Target, bacterial small ribosomal subunit protein bS20: MANSKSAKKRIRQNRRRQERNRNQRSRLKTAIKDVGAAEDGEAAEQAFRRASSLLDRFSRRGLLHRNKAARKKAQLAKLVQEKGGDA

Starting binder, a nanobody (VHH): EVQLAESGGGLVEPGGSLRLSCAASGRTIRYFALGWGRQAPGKQRELVATIYSVGYAEYVDSVKGRFTISRDNAKNTVYLQMNSLKPEDTAVYYCNASWRSGGGTVYASWGQGTQVTVSS

The predicted pose of the binder on its target:
């Protein structure tokens, strides 16, 4: 019976982790979309900070290769530059 | 119109350090990508470091861990801290600024350069 309780606890913990990762992926997708949808440089900067934080977190957790995270950050940084123009 | 003026170059021994500065004038640089390129004798100019408006920085592999780019938008200035300098780093260093229009057109400006010589 001890093995059954320990196994059930492990399953619950894995399910919670998987759900957190799915939620964070959705937030990442939204944050990336928000950079492109921003109406000005300030809104784009705020969206970039959210996206960059999530990209870093995914990279640290092994959910995204660090080279892919770096390429996405550079892409988004250039988009902020475009949205800002000559302010 | 953006004018870029580099300073801080000089002669340094291998293993030494230099800090380059680049003052921008004519326009605010808040949303510019800023950077440093270098051109060694007999070679083509290469971009070695870039810092975007959001503070994200990129480097070429040959300078990673040794060079640090930074910006101070209030002073319209970009810096390059160069540590652990090697003879291979000898070059004229050029400040770079680039910006984009709303239509995606990229504009760029380069400074006149500052000489960095690493020699014993």
């Amino acid at each position: 019976m001890a093995n059954s309780k320990s196994a059930k606890k492990r399953i619950r913990q894995n399910r919670r982790r998987q759900e957190r990762n799915r939620n964070q992926r959705s937030r990442l997708k939204t944050a990336i979309k928000d950079v492109g949808a921003a109406e000005d440089g300030e809104a784009a900067e705020q969206a970039f900070r959210r996206a960059s934080s999530l990209l870093d977190r995914f990279s640290r957790r092994g959910l995204l290769h660090r080279n892919k995270a770096a390429r996405k950050k550079a892409q988004l940084a250039k988009l902020v530059q475009e949205k800002g123009g000559d302010a | 119109e953006v004018q870029l003026a580099e300073s801080g170059g000089g002669l340094v021994e291998p293993g030494g350090s230099l800090r380059l500065s680049c003052a921008a004038s004519g326009r605010t640089i808040r949303y510019f990508a800023l950077g440093w390129g270098r051109q060694a004798p007999g070679k083509q100019r290469e971009l070695v470091a870039t810092i975007y408006s959001v503070g994200y920085a990129e480097y070429v592999d040959s300078v990673k861990g040794r060079f640090t780019i930074s910006r101070d938008n209030a002073k319209n200035t970009v810096y390059l801290q160069m540590n652990s300098l090697k003879p291979e780093d000898t070059a004229v260093y050029y400040c770079n600024a680039s910006w984009r229009s709303g239509g995606g057109t990229v504009y760029a400006s380069w400074g006149q350069g500052t000489q960095v010589t690493v020699s014993s």

The site spans the target's helical residues E42, E45, F48, K73, A74, A77, K78, V80, Q81 and E82, and the loop from G84 to A87. The nanobody approaches it with its three binding loops, CDR1, CDR2 and CDR3. Numbering runs sequentially along each chain, without an antibody scheme.

All structures and binding outcomes here are computed, not measured. Each step makes replacements in the best design so far, initially the starting binder, and is compared with it.

## Step 1: positions 53 and 102

What would you expect from applying S53N and G102S to the binder?

Prediction: Expect stronger binding, probably.

In CDR2, S53 grazes target V80, and the longer N53 also reaches toward E45. In CDR3, S102 brushes target G85 and D86 as well as E82, which the glycine already skims. The clearer gains come at binder Y31, which now hydrogen bonds to target E45, rests against V80 and bonds to Q81 through its backbone. The benefit may therefore be indirect, and neither replacement can claim it alone. Both carry forward.

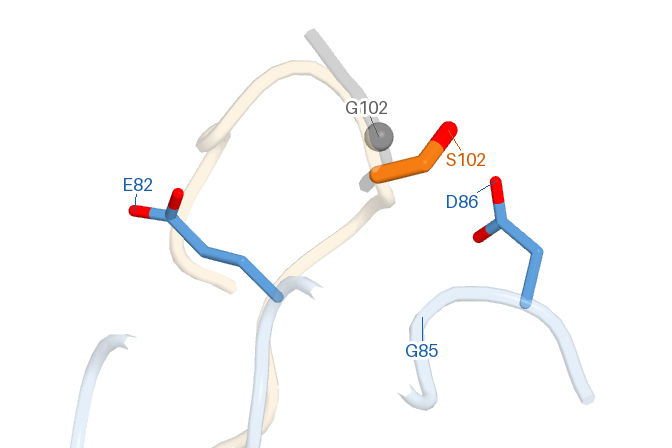
G102S near target E82, G85 and D86, with the old side chain gray, the new orange and target residues blue. Here and below, any dashes link polar atoms that lie close in one sampled model; only those that persist from model to model count as bonds in the text.

## Step 2: positions 31 and 56

Can you tell whether binding gets worse or better with Y31L and Y56S?

Prediction: Much worse, most likely.

Y31 in CDR1 lies against target G41, E45, V80 and G84, with hydrogen bonds to E42, E45 and Q81. Y56 in CDR2 covers target K73 and A74 and bonds to the A70 backbone. Leucine has no hydroxyl and serine has little reach, and the variant finds no reliable placement. Losing both rings probably removes too much contact, so both tyrosines stay.

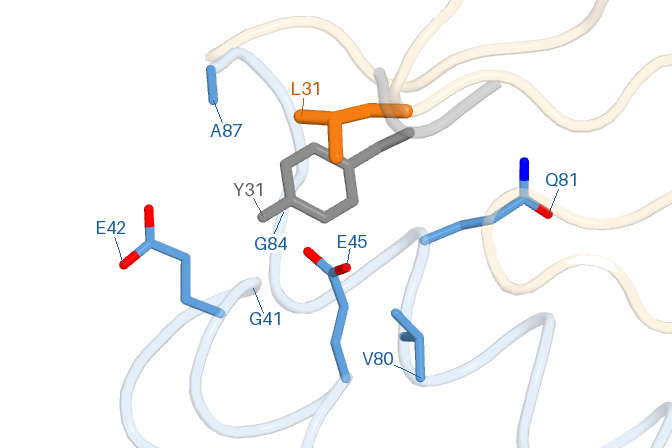
Y31L, laid onto the earlier pose, near target G41, E42, E45, V80, Q81 and G84.

## Step 3: position 56

Is it true that Y56I would leave binding unaffected?

Prediction: No, binding would rise.

Binder Y56 bonds to the target's A70 backbone and leans on K73 and A74, whereas I56 settles against F48, A74 and A77. A branched, nonpolar side chain appears to suit this hydrophobic patch. Binder A33 and N53 also engage target Q81, and N53 bonds to E45, while R30 and Y31 lose their bonds to E42. I56 carries forward.

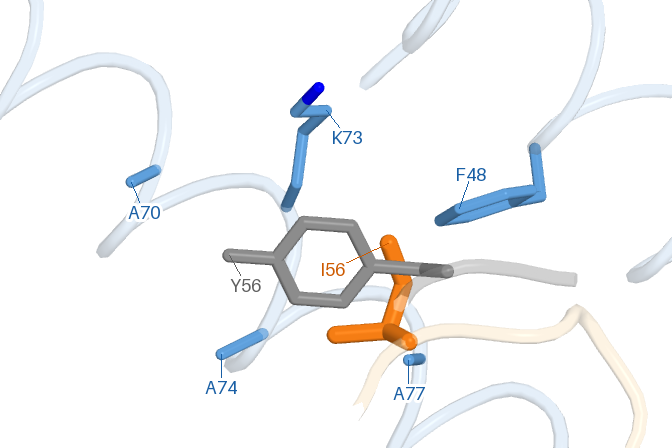
Y56I among target F48, A70, K73, A74 and A77.

## Step 4: positions 33 and 53

How is binding affected by A33T and N53I?

Prediction: Very negatively.

In CDR1, A33 rests against target Q81, and T33 hydrogen bonds to it instead. I53 keeps the backbone bond to Q81 and contacts V80, but cannot hydrogen bond to E45 as the asparagine does. Binder Y52 also loses Q81, and V54 loses E45. Crowding or the missing polar group could be responsible. Neither replacement is kept.

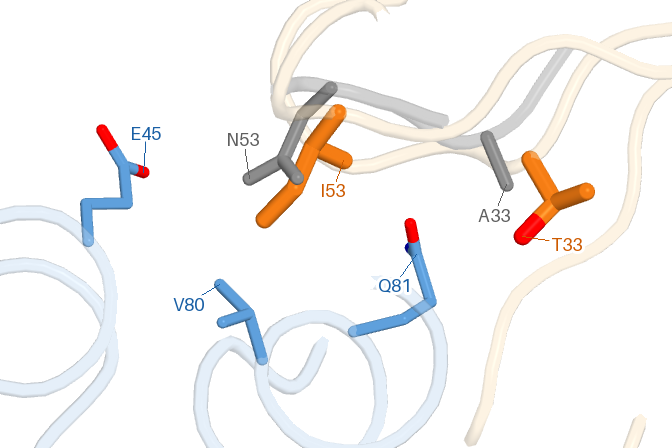
N53I and A33T beside target E45, V80 and Q81.

## Step 5: positions 32 and 56

Do F32P and I56V make this binder stickier to the target?

Prediction: No, far less sticky.

V56 meets the same target residues as I56, namely F48, A74 and A77, and P32 in CDR1 only skims Q81, as F32 does. However, binder R30 shifts its salt bridge from target E45 to E42, and N53 loses its bond to E45. Proline may distort the loop, or the smaller valine may fill the patch less well. Both are discarded.

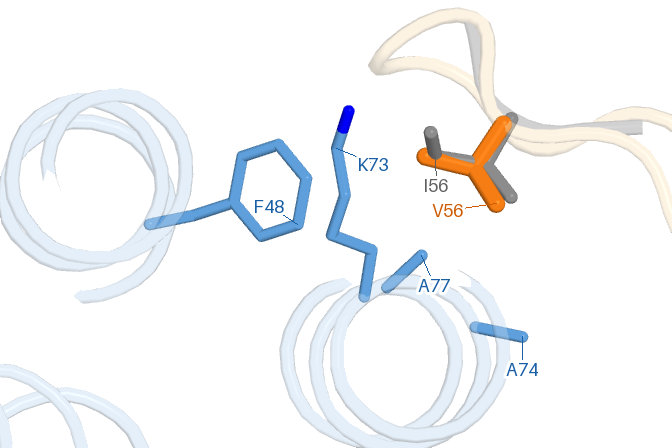
I56V facing target F48, K73, A74 and A77.

## Step 6: positions 52 and 56

Should the variant with Y52F and I56T be considered a downgrade from the best design so far?

Prediction: Yes, a steep downgrade.

No dependable pose emerges. Y52 in CDR2 normally lies against target A77, K78 and Q81, and phenylalanine keeps its ring but drops the hydroxyl. Threonine brings a polar group to the nonpolar patch that I56 covers. That mismatch is a plausible cause, though the pair cannot be separated. Y52 and I56 remain.

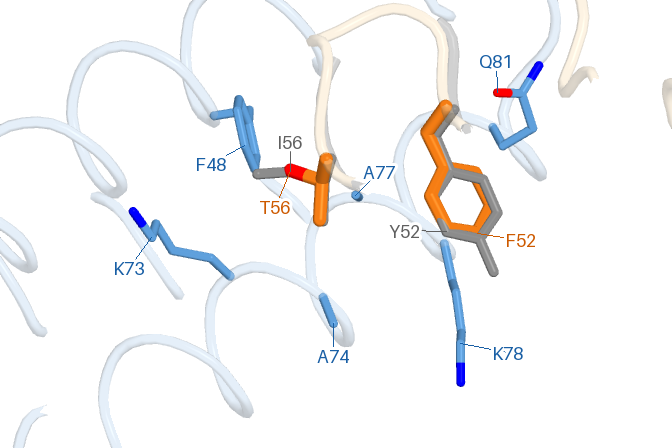
Y52F and I56T, laid onto the earlier pose, near target F48, A74, A77, K78 and Q81.

## Step 7: positions 102 and 106

What would you expect if S102R and V106Y were introduced into CDR3?

Prediction: Expect stronger binding, probably.

By now S102 has no lasting contact with the target, while R102 lightly meets G85 and D86. Neither valine nor tyrosine at 106 holds a contact. Binder R100 gains a salt bridge to target E82. Extra positive charge may suit this acidic stretch, or Y106 may support the loop. Both carry forward.

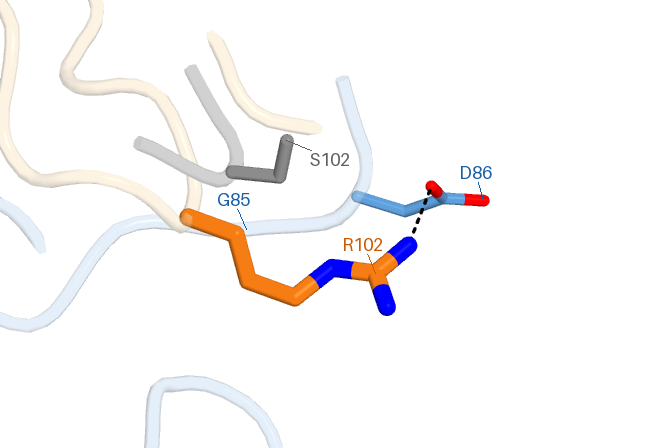
S102R near target G85 and D86.

## Step 8: position 53

Does binding get worse or better with N53S, which restores the starting residue?

Prediction: Worse, most likely.

Binder N53 lies against target Q81, bonds to it through the backbone and hydrogen bonds to E45. The shorter serine only grazes E45 and V80. Binder Y31 also moves from target Q81, G85 and D86 toward G41, E42 and E45. Asparagine seems better able to link E45 with Q81, and it stays.

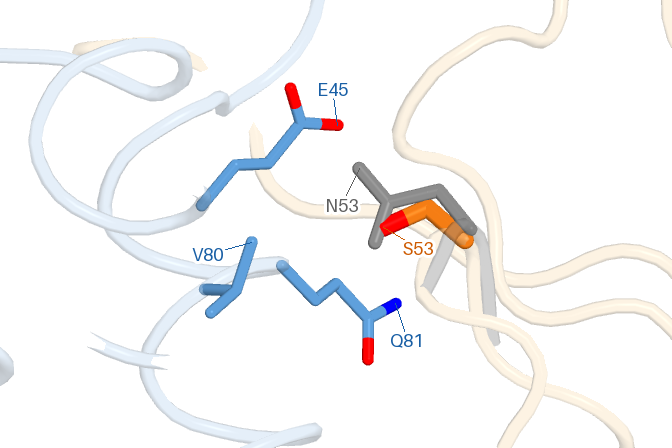
N53S beside target E45, V80 and Q81.

## Step 9: position 32

Is it true that F32A would make no difference to binding?

Prediction: No, binding would drop.

Both phenylalanine and alanine make only glancing contact with target Q81. Yet neighboring Y31 again leaves Q81, G85 and D86 for the region around E42. The ring may help shape CDR1 from within the binder, so a residue can matter with little contact of its own. F32 is retained.

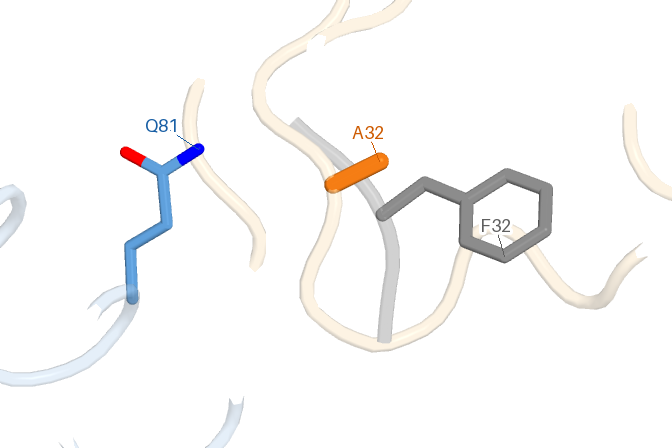
F32A near target Q81.

## Step 10: position 32

How does F32L affect binding?

Prediction: Negatively.

Leucine retains more hydrophobic bulk than alanine and skims target Q81 just as F32 does. Binder Y31 trades target G85 for A87, and R100 loses its salt bridge to E82. Together with the alanine result, this suggests that the loop needs the size or flat shape of the ring. F32 stays.

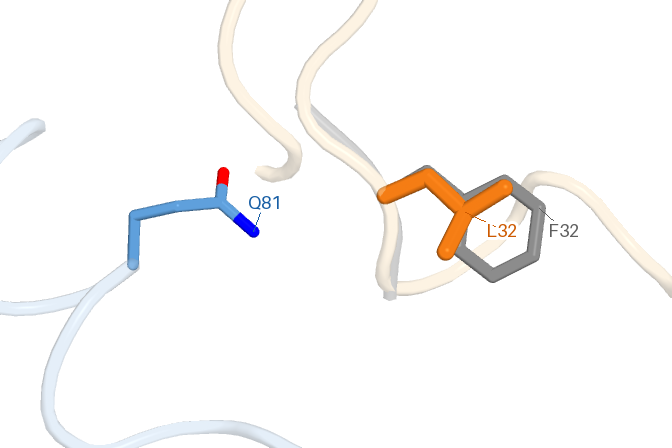
F32L near target Q81.

## Step 11: positions 53 and 108

Do N53S and A108S together make the binder stickier?

Prediction: No, about equally sticky.

S53 again gives up the bonds to target E45 and Q81, merely brushing V80, and binder Y31 shifts as in step 8. Position 108 in CDR3 holds no target contact with either residue. The contacts do not explain why this pair fares better than N53S alone, so the advantage of asparagine is less certain. The pair is not adopted.

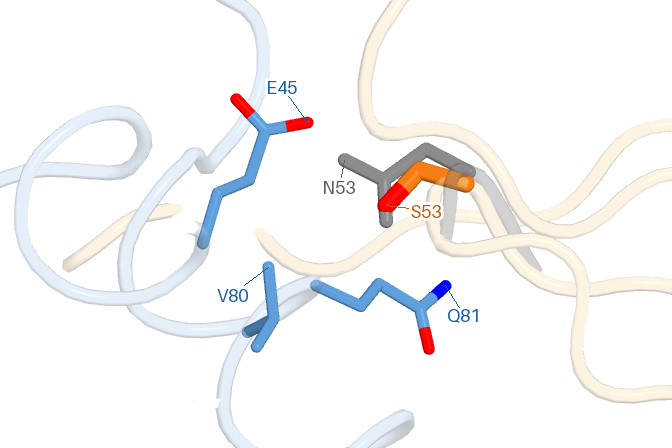
N53S with target E45, V80 and Q81.

## Step 12: positions 103 and 107

Would G103S with Y107E count as a downgrade?

Prediction: Yes, a downgrade.

Neither CDR3 position touches the target steadily, before or after, so contacts offer no explanation. Glutamate replaces an aromatic ring with a negative charge, which might unsettle the loop or disfavor an acidic site. Both replacements are dropped.

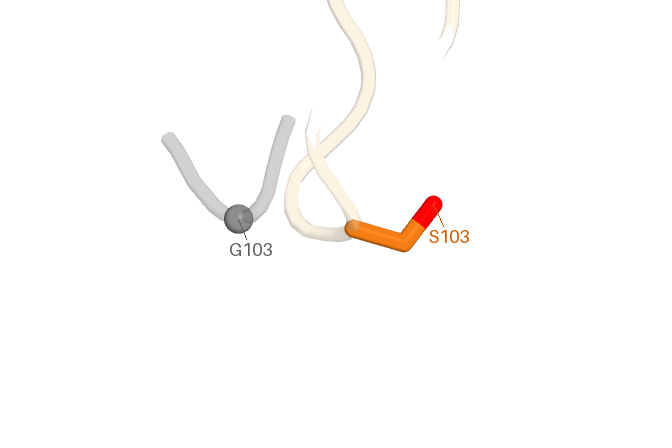
G103S, with the old binder laid onto the new pose and no target residue close enough to draw.

## Step 13: positions 32 and 102

What would you expect from combining F32A with R102S?

Prediction: Expect weaker binding, likely.

Where R102 only brushes target G85 and D86, S102 hydrogen bonds to D86 through both side chain and backbone. A32 still skims target Q81, and binder Y31 moves as it does with F32A alone. That replacement could account for the decline, and the new bonds do not rescue it. Neither is kept.

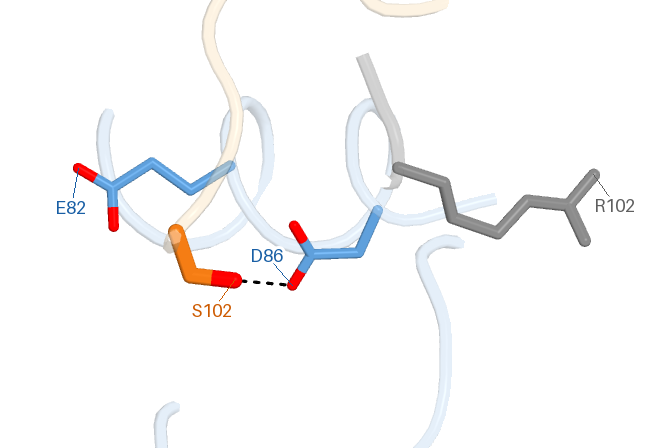
R102S near target E82 and D86, with the old binder laid onto the new pose.

## Step 14: positions 33 and 53

Can you tell whether A33T with N53H makes binding worse or better?

Prediction: Much worse, most likely.

T33 again hydrogen bonds to target Q81. H53 lies against V80 and Q81 but lacks the asparagine's bonds to E45 and Q81. Binder Y52 loses Q81, V54 loses V80, and E58 loses a salt bridge to K78. As in step 4, added bulk may displace CDR2, but threonine appears in both variants and could itself be the cause. A33 and N53 remain.

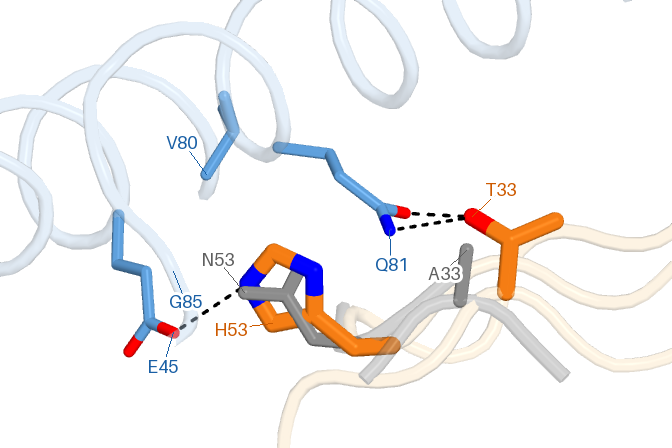
N53H and A33T beside target E45, V80, Q81 and G85.

## Step 15: position 108

Is it true that A108S alone would leave binding unaffected?

Prediction: Yes, essentially unaffected.

Neither alanine nor serine engages the target, so the added hydroxyl finds no partner there. Binder R100 loses its salt bridge to target E82 at no evident cost. With nothing gained, A108 stays.

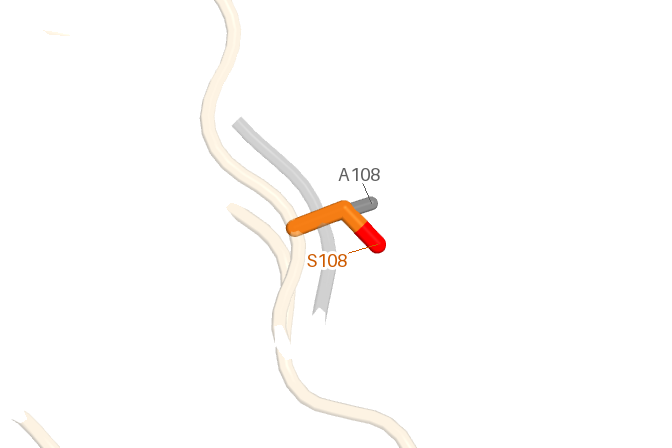
A108S, with no target residue close enough to draw.

## Step 16: position 54

How is binding affected by V54N?

Prediction: Very negatively.

V54 in CDR2 nestles among target E45, F48, A77 and V80, a mostly nonpolar surface. With asparagine, the binder has no convincing placement. Burying an amide here probably strips away its water without supplying suitable hydrogen bond partners. This single replacement makes a clear case for keeping V54.

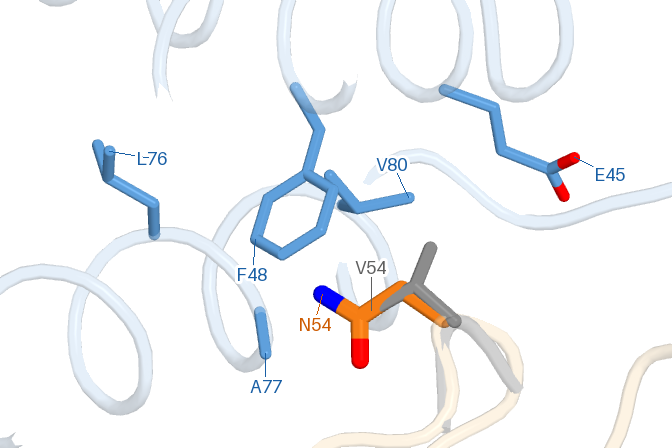
V54N, laid onto the earlier pose, among target E45, F48, L76, A77 and V80.

## Step 17: position 103

Does G103S by itself make the binder stickier?

Prediction: No, about equally sticky.

Like the glycine, S103 makes no steady target contact, and the bridge from binder R100 to target E82 again disappears harmlessly. The decline in step 12 therefore probably comes from Y107E, alone or in combination. G103 stays.

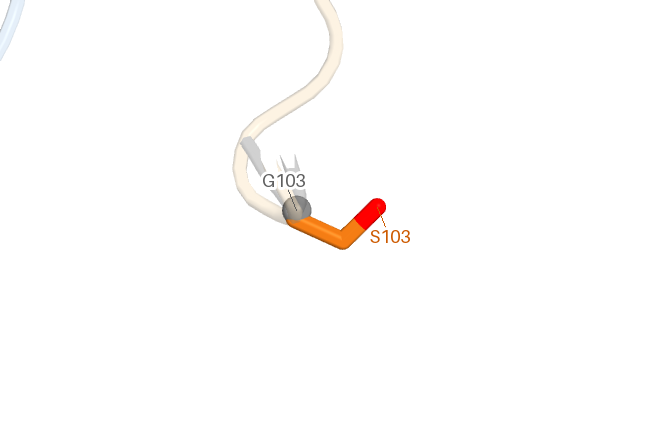
G103S, with no target residue near enough to show.

## Step 18: positions 30 and 33

Should R30S with A33D be considered a downgrade?

Prediction: Yes, a severe downgrade.

The variant has no trustworthy pose. Serine cannot form the salt bridge that R30 in CDR1 makes with target E45, and aspartate puts a charge where A33 rests against Q81. Both make the binder more negative near acidic target residues, which may explain the loss, though either could dominate. Both are discarded.

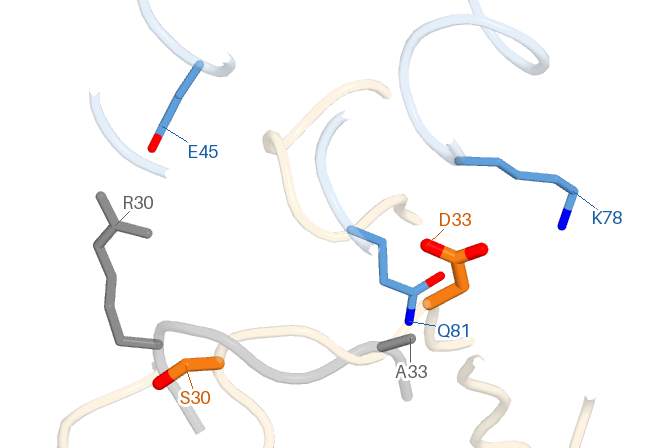
A33D and R30S with target E45, K78 and Q81.

## Step 19: position 100

What would you expect if R100N were applied to the binder?

Prediction: Expect roughly unchanged binding.

N100 in CDR3 still lies against target E82 but lacks the arginine's salt bridge. In line with steps 15 and 17, that bridge appears dispensable, perhaps because water competes for both charges. R100 stays, since the replacement brings no gain.

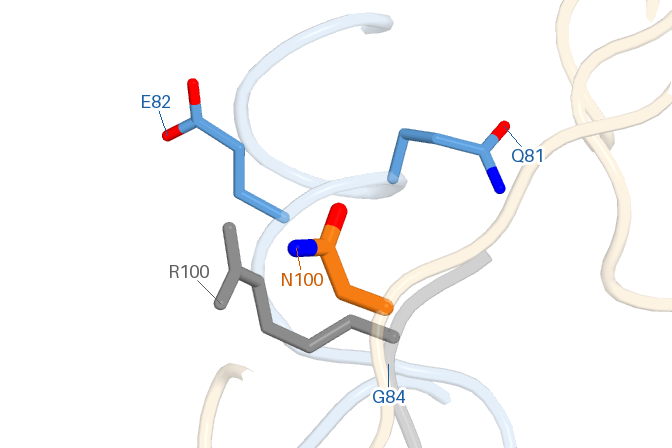
R100N near target Q81, E82 and G84.

## The resulting design

The best design overall comes from step 7 and differs from the start by S53N, Y56I, G102R and V106Y. It is predicted to bind far better than the starting binder, with moderate confidence in the modelled interface.

Its sequence: EVQLAESGGGLVEPGGSLRLSCAASGRTIRYFALGWGRQAPGKQRELVATIYNVGIAEYVDSVKGRFTISRDNAKNTVYLQMNSLKPEDTAVYYCNASWRSRGGTYYASWGQGTQVTVSS

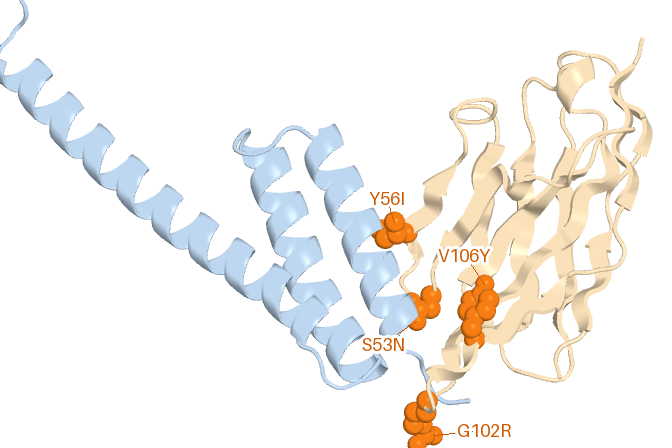
The whole final complex, with the target pale blue, the binder pale orange and side chains that differ from the start as orange spheres.

## What this target wants

Above all, the predictions favor branched, nonpolar side chains on the target patch formed by F48, A74, A77 and V80, supplied by binder V54 and I56. Beside them, binder Y52 covers target A77, K78 and Q81, and E58 pairs with K78.

Around target E45 and Q81, they favor a compact hydrogen bonding residue at 53, with asparagine ahead of serine in most comparisons. In CDR1, the favored set is a positive R30 facing target E45, aromatic Y31 and F32, and a small A33, though only F32 is tested alone. CDR3 benefits from R102 and Y106 as a pair and tolerates the modest changes tried at 100, 103 and 108.

The predictions argue against an amide at 54 or a smaller residue at 32. On the weaker evidence of paired replacements, they also disfavor small polar residues at 56, added bulk at 33 and 53, and new negative charge at 33 or 107.